# Side-chain changes in a nanobody against an EF-hand protein

The target was EF-hand calcium binding domain 2 from Percomorphaceae, possibly a single domain of the protein: MAENTSTAVSDVHKKIKAAFEAFDYQSNSTVDVREIGTIVYSLGCFPSRTELHDFLTEVGEDHTGCVHLDRFLPAMTEVLMENRFPPVSEVTLLQAFEVLDKEKKGYLESEELTKYLTQEASNKIKQKNNK

The starting binder was a nanobody (VHH) of 121 residues: QVQLVESGGGLVQPGGSLRLSCAASGIDIRGSSAGWYRQAPGKQRELVARSSRNGYTNYADSVKGRFTISRDNDKSTVYLQMNSLKPEDTAVYYCNIGYINGDRDDYWRSWGQGTQVTVSS

Numbering is sequential along each chain and follows no antibody scheme. All structures and outcomes here were computed by predicting each complex and assessing its interface, and none was measured.

The site combined the target's N-terminal segment, through V9 and S10, with an acidic helical surface bearing D54, E58, E78 and E82. In the starting model, the binder's CDR2 faced the acidic surface, where its R50 formed salt bridges with the target's E58, E78 and E82. CDR3 ran along the N-terminal segment, making backbone hydrogen bonds, and also reached the target's M81 and E82.

## 1. Positions 52 and 53

The first trial changed S to Y at position 52 and R to T at position 53, both in CDR2. The serine had rested against the target's E58, and the arginine against E78. The variant was predicted to outperform the starting design, and both changes were kept.

The binder's Y52 lay against the target's E78 and R84, while T53 hydrogen-bonded to E78 through side chain and backbone. The binder's N54 gained a hydrogen bond to the target's E58, although R50 lost its salt bridges to E58 and E78. A short hydroxyl side chain may have suited E78 better than a flexible arginine, but neither change was tested alone.

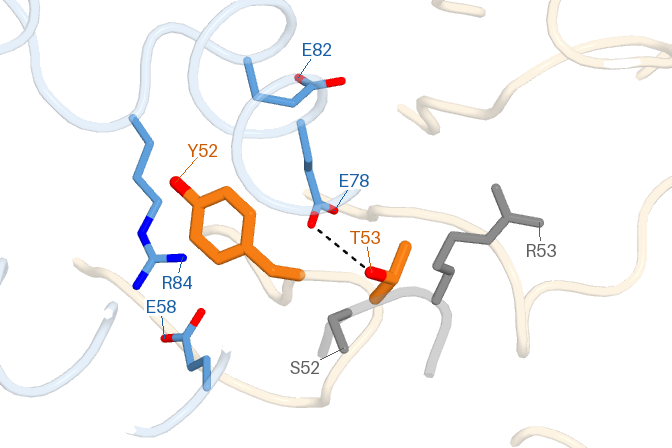
S to Y at position 52 and R to T at position 53 near the target's E58, E78, E82 and R84, with old side chains gray, new ones orange and target residues blue. Only one of the repeated predictions is pictured each time, with dashes for its possible hydrogen bonds; a bond that most other predictions lack is treated as absent in the text.

## 2. Positions 106 and 109

In CDR3, D became H at position 106 and R became S at position 109. The aspartate had only grazed the target's S6 to V9, whereas the arginine formed a salt bridge with E82 and a backbone hydrogen bond with T5. The predicted binding outlook was negative relative to the best design so far, and the pair was dropped.

The variant could not be placed reliably on the target. Losing a positive charge beside E82 was a plausible cause, though the histidine may have contributed.

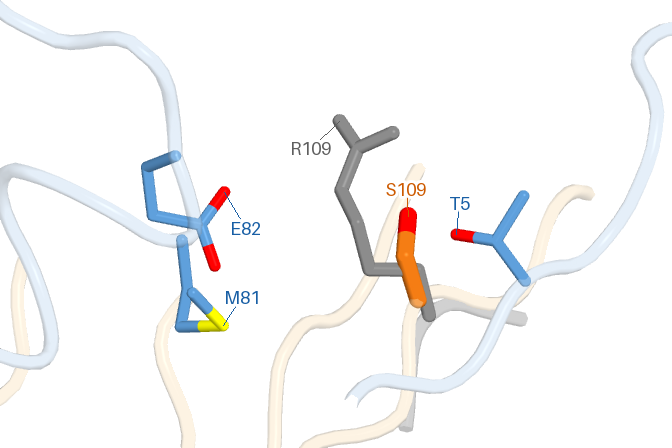
R to S at position 109, with the target's T5, M81 and E82.

## 3. Positions 53 and 56

This trial changed T to N at position 53 and Y to R at position 56. The threonine had hydrogen-bonded to the target's E78, and the tyrosine had hydrogen-bonded to D54 while lying against E58 and R84. The model marked this as a far poorer binder than the best design so far, and it was set aside.

No dependable pose emerged. Arginine might seem suited to an acidic patch, but it removed an aromatic ring and may have brought like charge near the target's R84. Its effect could not be separated from that of the asparagine.

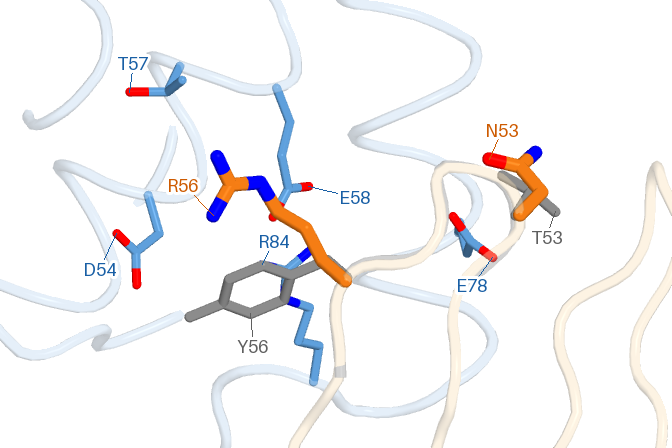
Y to R at position 56 and T to N at position 53, laid onto the earlier pose beside the target's D54, T57, E58, E78 and R84.

## 4. Positions 105 and 109

Here D became G at position 105 and R became F at position 109. The aspartate had shared a backbone hydrogen bond with the target's V9, and the arginine had engaged T5 and E82. Predicted binding fell far short of the best design so far, so neither change was kept.

The binder's placement was uncertain. Glycine may have loosened the loop, and phenylalanine could offer E82 no salt bridge.

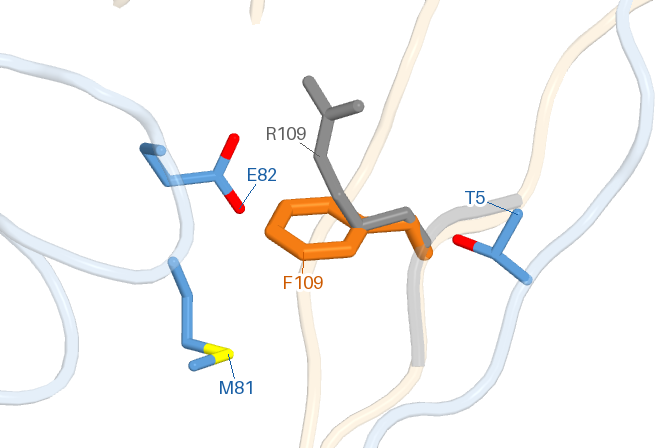
R to F at position 109, laid onto the earlier pose beside the target's T5, M81 and E82.

## 5. Positions 104 and 107

The changes were R to H at position 104 and Y to K at position 107. The arginine had only brushed the target's V9. The tyrosine had lain against M81 and E82, hydrogen-bonding to E82 and, through its backbone, to T7. The computed outlook was strongly negative, and the best design so far stood.

The model found no convincing pose. Since the tyrosine had much more contact to lose, its removal was the likelier cause, even though lysine complements glutamate in charge.

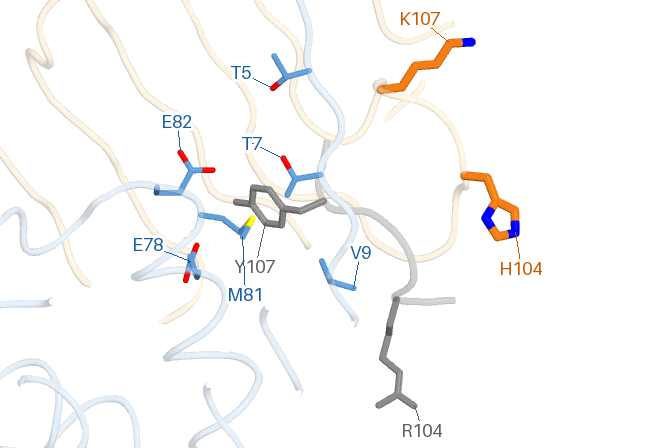
Y to K at position 107 and R to H at position 104, laid onto the earlier pose beside the target's T5, T7, V9, E78, M81 and E82.

## 6. Position 108

A single change, W to E at position 108, replaced a CDR3 residue that had rested on the target's S6. The variant was predicted to be a poorer binder than the best design so far and was not adopted.

Its pose was unresolved. The tryptophan's contact may have mattered, or an extra negative charge beside the binder's D105 and D106 may have been unfavorable.

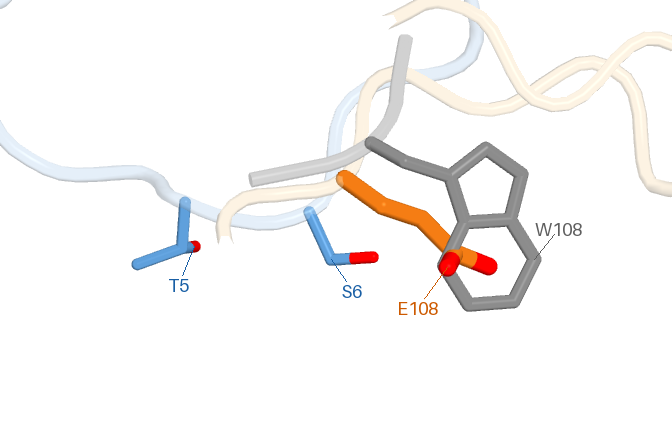
W to E at position 108, with the target's T5 and S6.

## 7. Positions 106 and 108

This trial combined D to T at position 106 with W to E at position 108. The aspartate had skimmed the target's S6 to V9, and the tryptophan had touched S6. In the prediction, the variant outperformed the best design so far, and both changes were carried forward.

Neither new residue did much directly: T106 grazed the target's V9, and E108 had no lasting contact. However, the binder's I100 now met V9, and D105 gained hydrogen bonds to the backbone of V9 and S10, while R109 lost its backbone bond to T5. Comparison with trial 6 showed that threonine made the difference when E108 was present, perhaps by offsetting the added charge and letting the loop resettle.

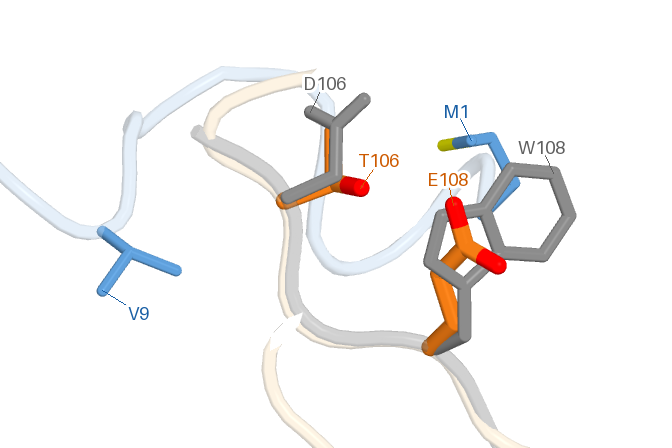
D to T at position 106 and W to E at position 108, with the old binder laid onto the new pose beside the target's M1 and V9.

## 8. Positions 107 and 108

Next, Y became L at position 107 and E became Y at position 108. The tyrosine had contacted the target's M81 and hydrogen-bonded to E82, while the glutamate had no stable partner. The modelled binding outlook was far below the best design so far, and the pair was rejected.

No trustworthy pose was obtained. Leucine could not supply the hydrogen bond to E82, and a tyrosine one position along apparently did not compensate.

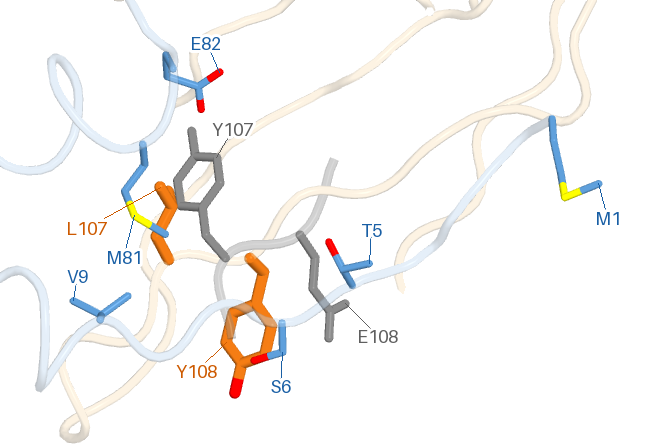
Y to L at position 107 and E to Y at position 108, with the target's M1, T5, S6, V9, M81 and E82.

## 9. Positions 56 and 107

The changes were Y to A at position 56 and Y to D at position 107. The first tyrosine had touched the target's D54, E58 and R84, and the second M81 and E82. This was expected to be a much poorer binder than the best design so far, and both tyrosines stayed.

The variant lacked a well-defined pose. Both loops had lost an aromatic contact, and the aspartate may also have been repelled by the target's E82.

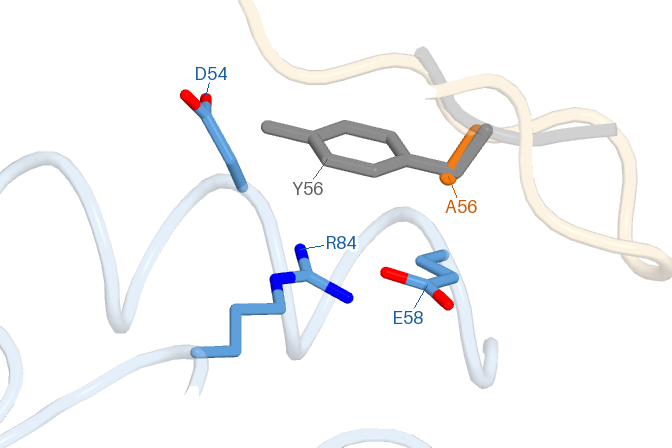
Y to A at position 56, laid onto the earlier pose beside the target's D54, E58 and R84.

## 10. Position 107

The change was Y to M at position 107, where the tyrosine had lain against the target's M81 and hydrogen-bonded to E82. Predicted binding underperformed the best design so far by a wide margin, and the change was discarded.

The model could not settle on a pose. This isolated change suggested that a flexible, nonpolar side chain was not enough beside M81 and E82.

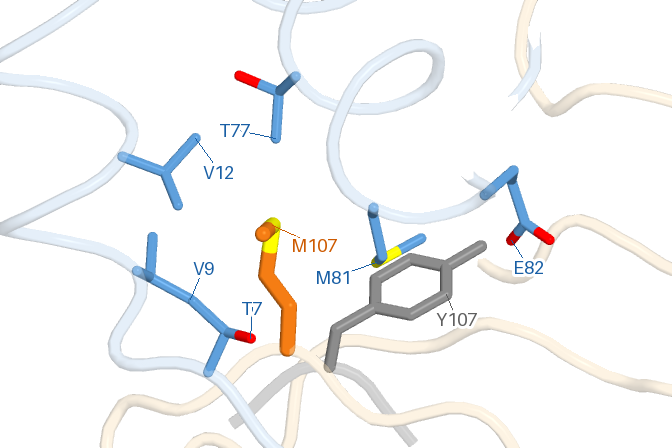
Y to M at position 107, with the target's T7, V9, V12, T77, M81 and E82.

## 11. Position 105

This trial changed D to L at position 105. The aspartate had hydrogen-bonded to the backbone of the target's V9 and S10, and to the S10 side chain. The predicted outlook was negative against the best design so far, so aspartate remained.

The pose shifted, leaving L105 against the target's D70. The binder gained hydrogen bonds from S33 to E78 and from Y37 to E82, but its I100 left V9 and its Y56 left E58 and R84. A carboxylate can accept hydrogen bonds from backbone amides and leucine cannot, which probably cost the loop its anchor.

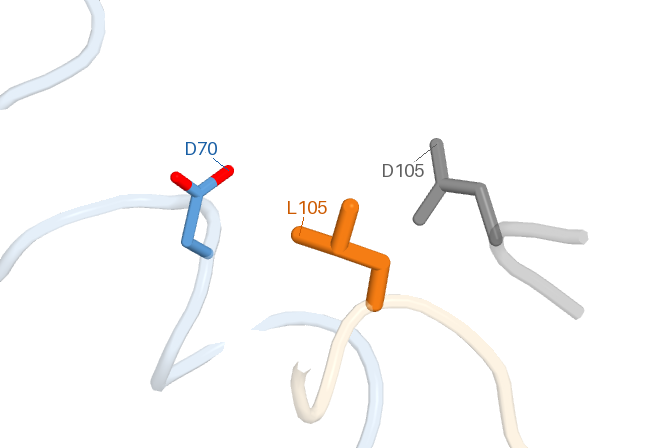
D to L at position 105, with the old binder laid onto the new pose beside the target's D70.

## 12. Position 107

Changing Y to F at position 107 kept the ring that had contacted the target's M81 and E82 and removed only the hydroxyl. The result was predicted to be a far poorer binder than the best design so far, and tyrosine was retained.

No reliable placement was found. The hydroxyl, presumably through its hydrogen bond to E82, thus appeared important, consistent with every earlier replacement at this position.

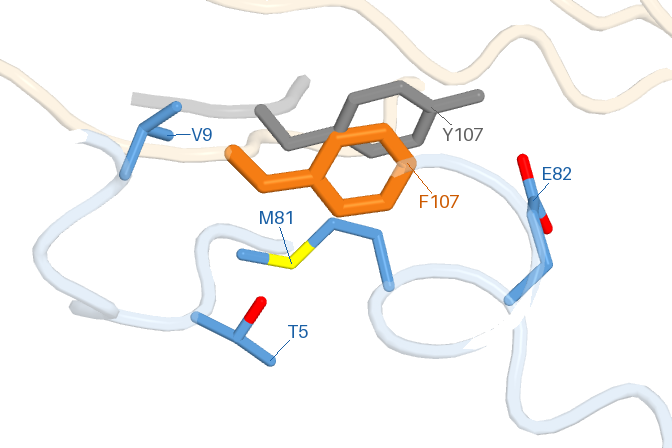
Y to F at position 107, with the target's T5, V9, M81 and E82.

## 13. Positions 52 and 54

In CDR2, Y reverted to S at position 52 and N became L at position 54. The tyrosine had touched the target's E78, E82 and R84, and the asparagine had hydrogen-bonded to E58. Computed binding surpassed the best design so far, and both changes were kept.

The pose shifted. The binder's S52 now hydrogen-bonded to the target's E58, while L54 lay against E58, R71 and P74. The binder's R50 exchanged its salt bridge with E82 for one with E78, and S33 also hydrogen-bonded to E78. Leucine plausibly suited the proline ring and the aliphatic stems of the charged residues, though this trial could not apportion the credit.

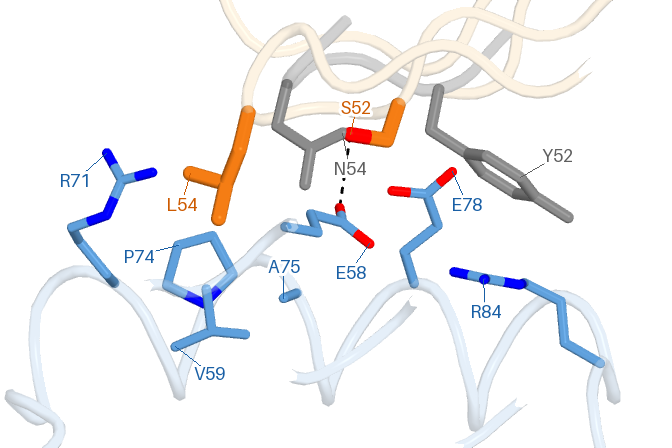
N to L at position 54 and Y to S at position 52, with the target's E58, V59, R71, P74, A75, E78 and R84.

## 14. Position 52

The change was S to G at position 52, removing a hydroxyl that had hydrogen-bonded to the target's E58. The predicted binding outlook was positive, and the variant became the best design so far.

G52 made only slight contact with the target's E58 and E78, but the binder's R50 regained its salt bridge with E58. In this pose, removing the side chain may have given the arginine better access, trading a neutral hydrogen bond for a charge pair.

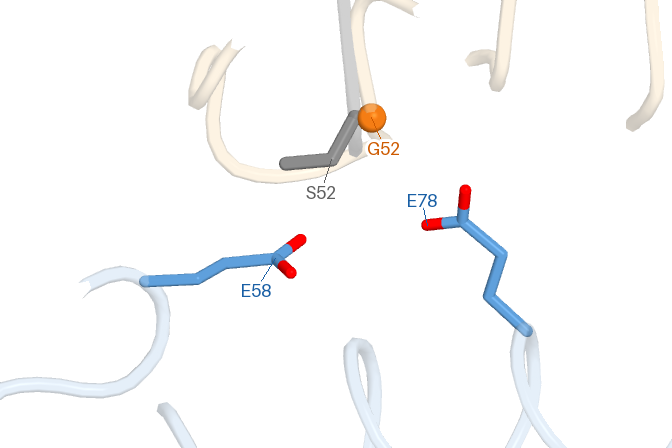
S to G at position 52, with the target's E58 and E78.

## 15. Position 54

Here L became S at position 54, where the leucine had rested against the target's E58 and R71. The variant was modelled as a much poorer binder than the best design so far, and leucine stayed.

S54 hydrogen-bonded to E58 but no longer reached R71. The binder also lost contacts from R50 to R84, T53 to P74 and R109 to E82. Nonpolar bulk seemed more valuable here than a hydrogen bond, in keeping with the earlier replacement of asparagine.

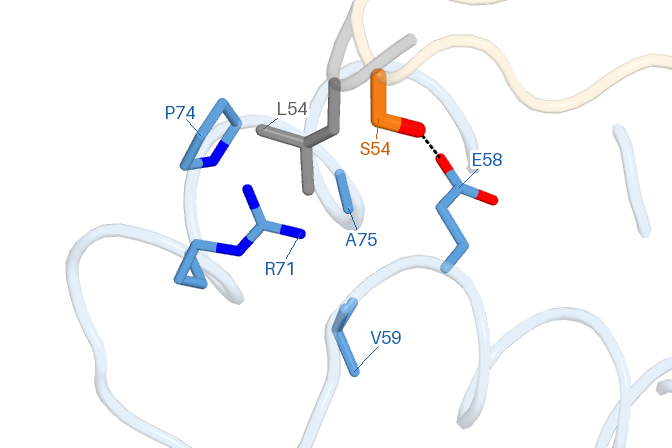
L to S at position 54, with the target's E58, V59, R71, P74 and A75.

## 16. Positions 54 and 107

This trial changed L to Y at position 54 and Y to N at position 107. The leucine had contacted the target's E58 and R71, and the tyrosine M81 and E82. Predicted binding lagged far behind the best design so far, and neither change was adopted.

The binder took a different pose, with Y54 against the target's T5 and M81 and no persistent contact from N107. Losing Y107 could have accounted for this alone, so the effect of tyrosine at position 54 remained unclear.

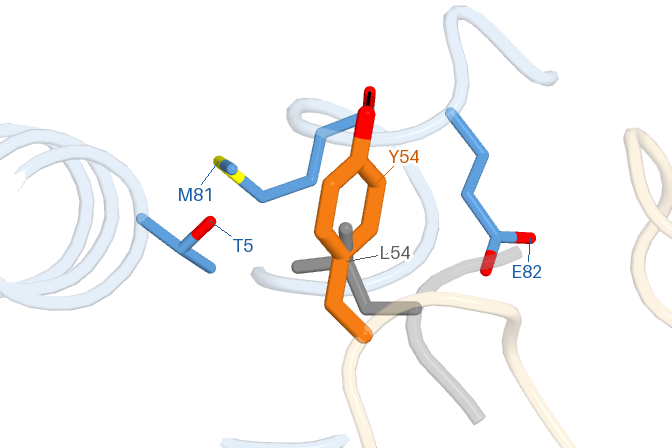
L to Y at position 54, with the old binder laid onto the new pose beside the target's T5, M81 and E82.

## What the target wants from a binder

The best design overall came from trial 14: QVQLVESGGGLVQPGGSLRLSCAASGIDIRGSSAGWYRQAPGKQRELVARSGTLGYTNYADSVKGRFTISRDNDKSTVYLQMNSLKPEDTAVYYCNIGYINGDRDTYERSWGQGTQVTVSS

It differed from the start by S to G at position 52, R to T at 53, N to L at 54, D to T at 106 and W to E at 108. Its predicted binding was far better than that of the start, although the modelled interface was only moderately confident.

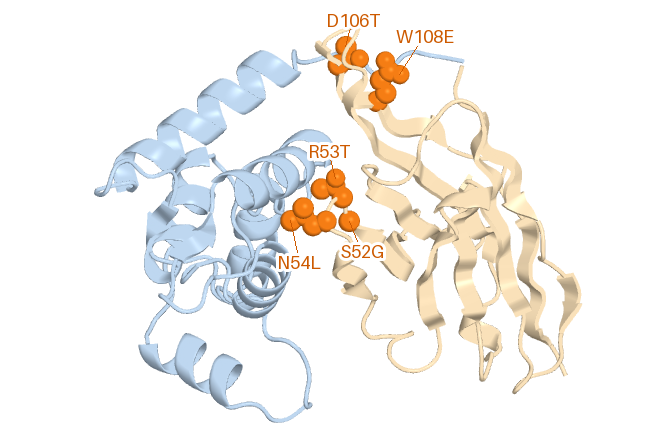
The whole final complex, with the target pale blue, the binder pale orange and side chains that differ from the start as orange spheres.

In CDR3, the predictions favored tyrosine at position 107, with both ring and hydroxyl, for the target's M81 and E82, and aspartate at 105 for V9 and S10. Threonine at 106 was favored in the company of glutamate at 108. In CDR2, they favored leucine at 54 against the target's E58 and R71, and glycine at 52 beside an R50 that paired with E58 and E78.

The binder's T53, Y56 and R109 also carried the interface, at the target's E78, D54 and E82 respectively, but were changed only in pairs. Its S33, R50 and I100 made contacts but were never varied.

The predictions argued against replacing Y107, even with phenylalanine, and against leucine at 105, serine at 54, or glutamate at 108 while 106 remained aspartate. Despite the acidic site, neither variant that introduced a lysine or arginine was favored, and both had given up a well-placed tyrosine.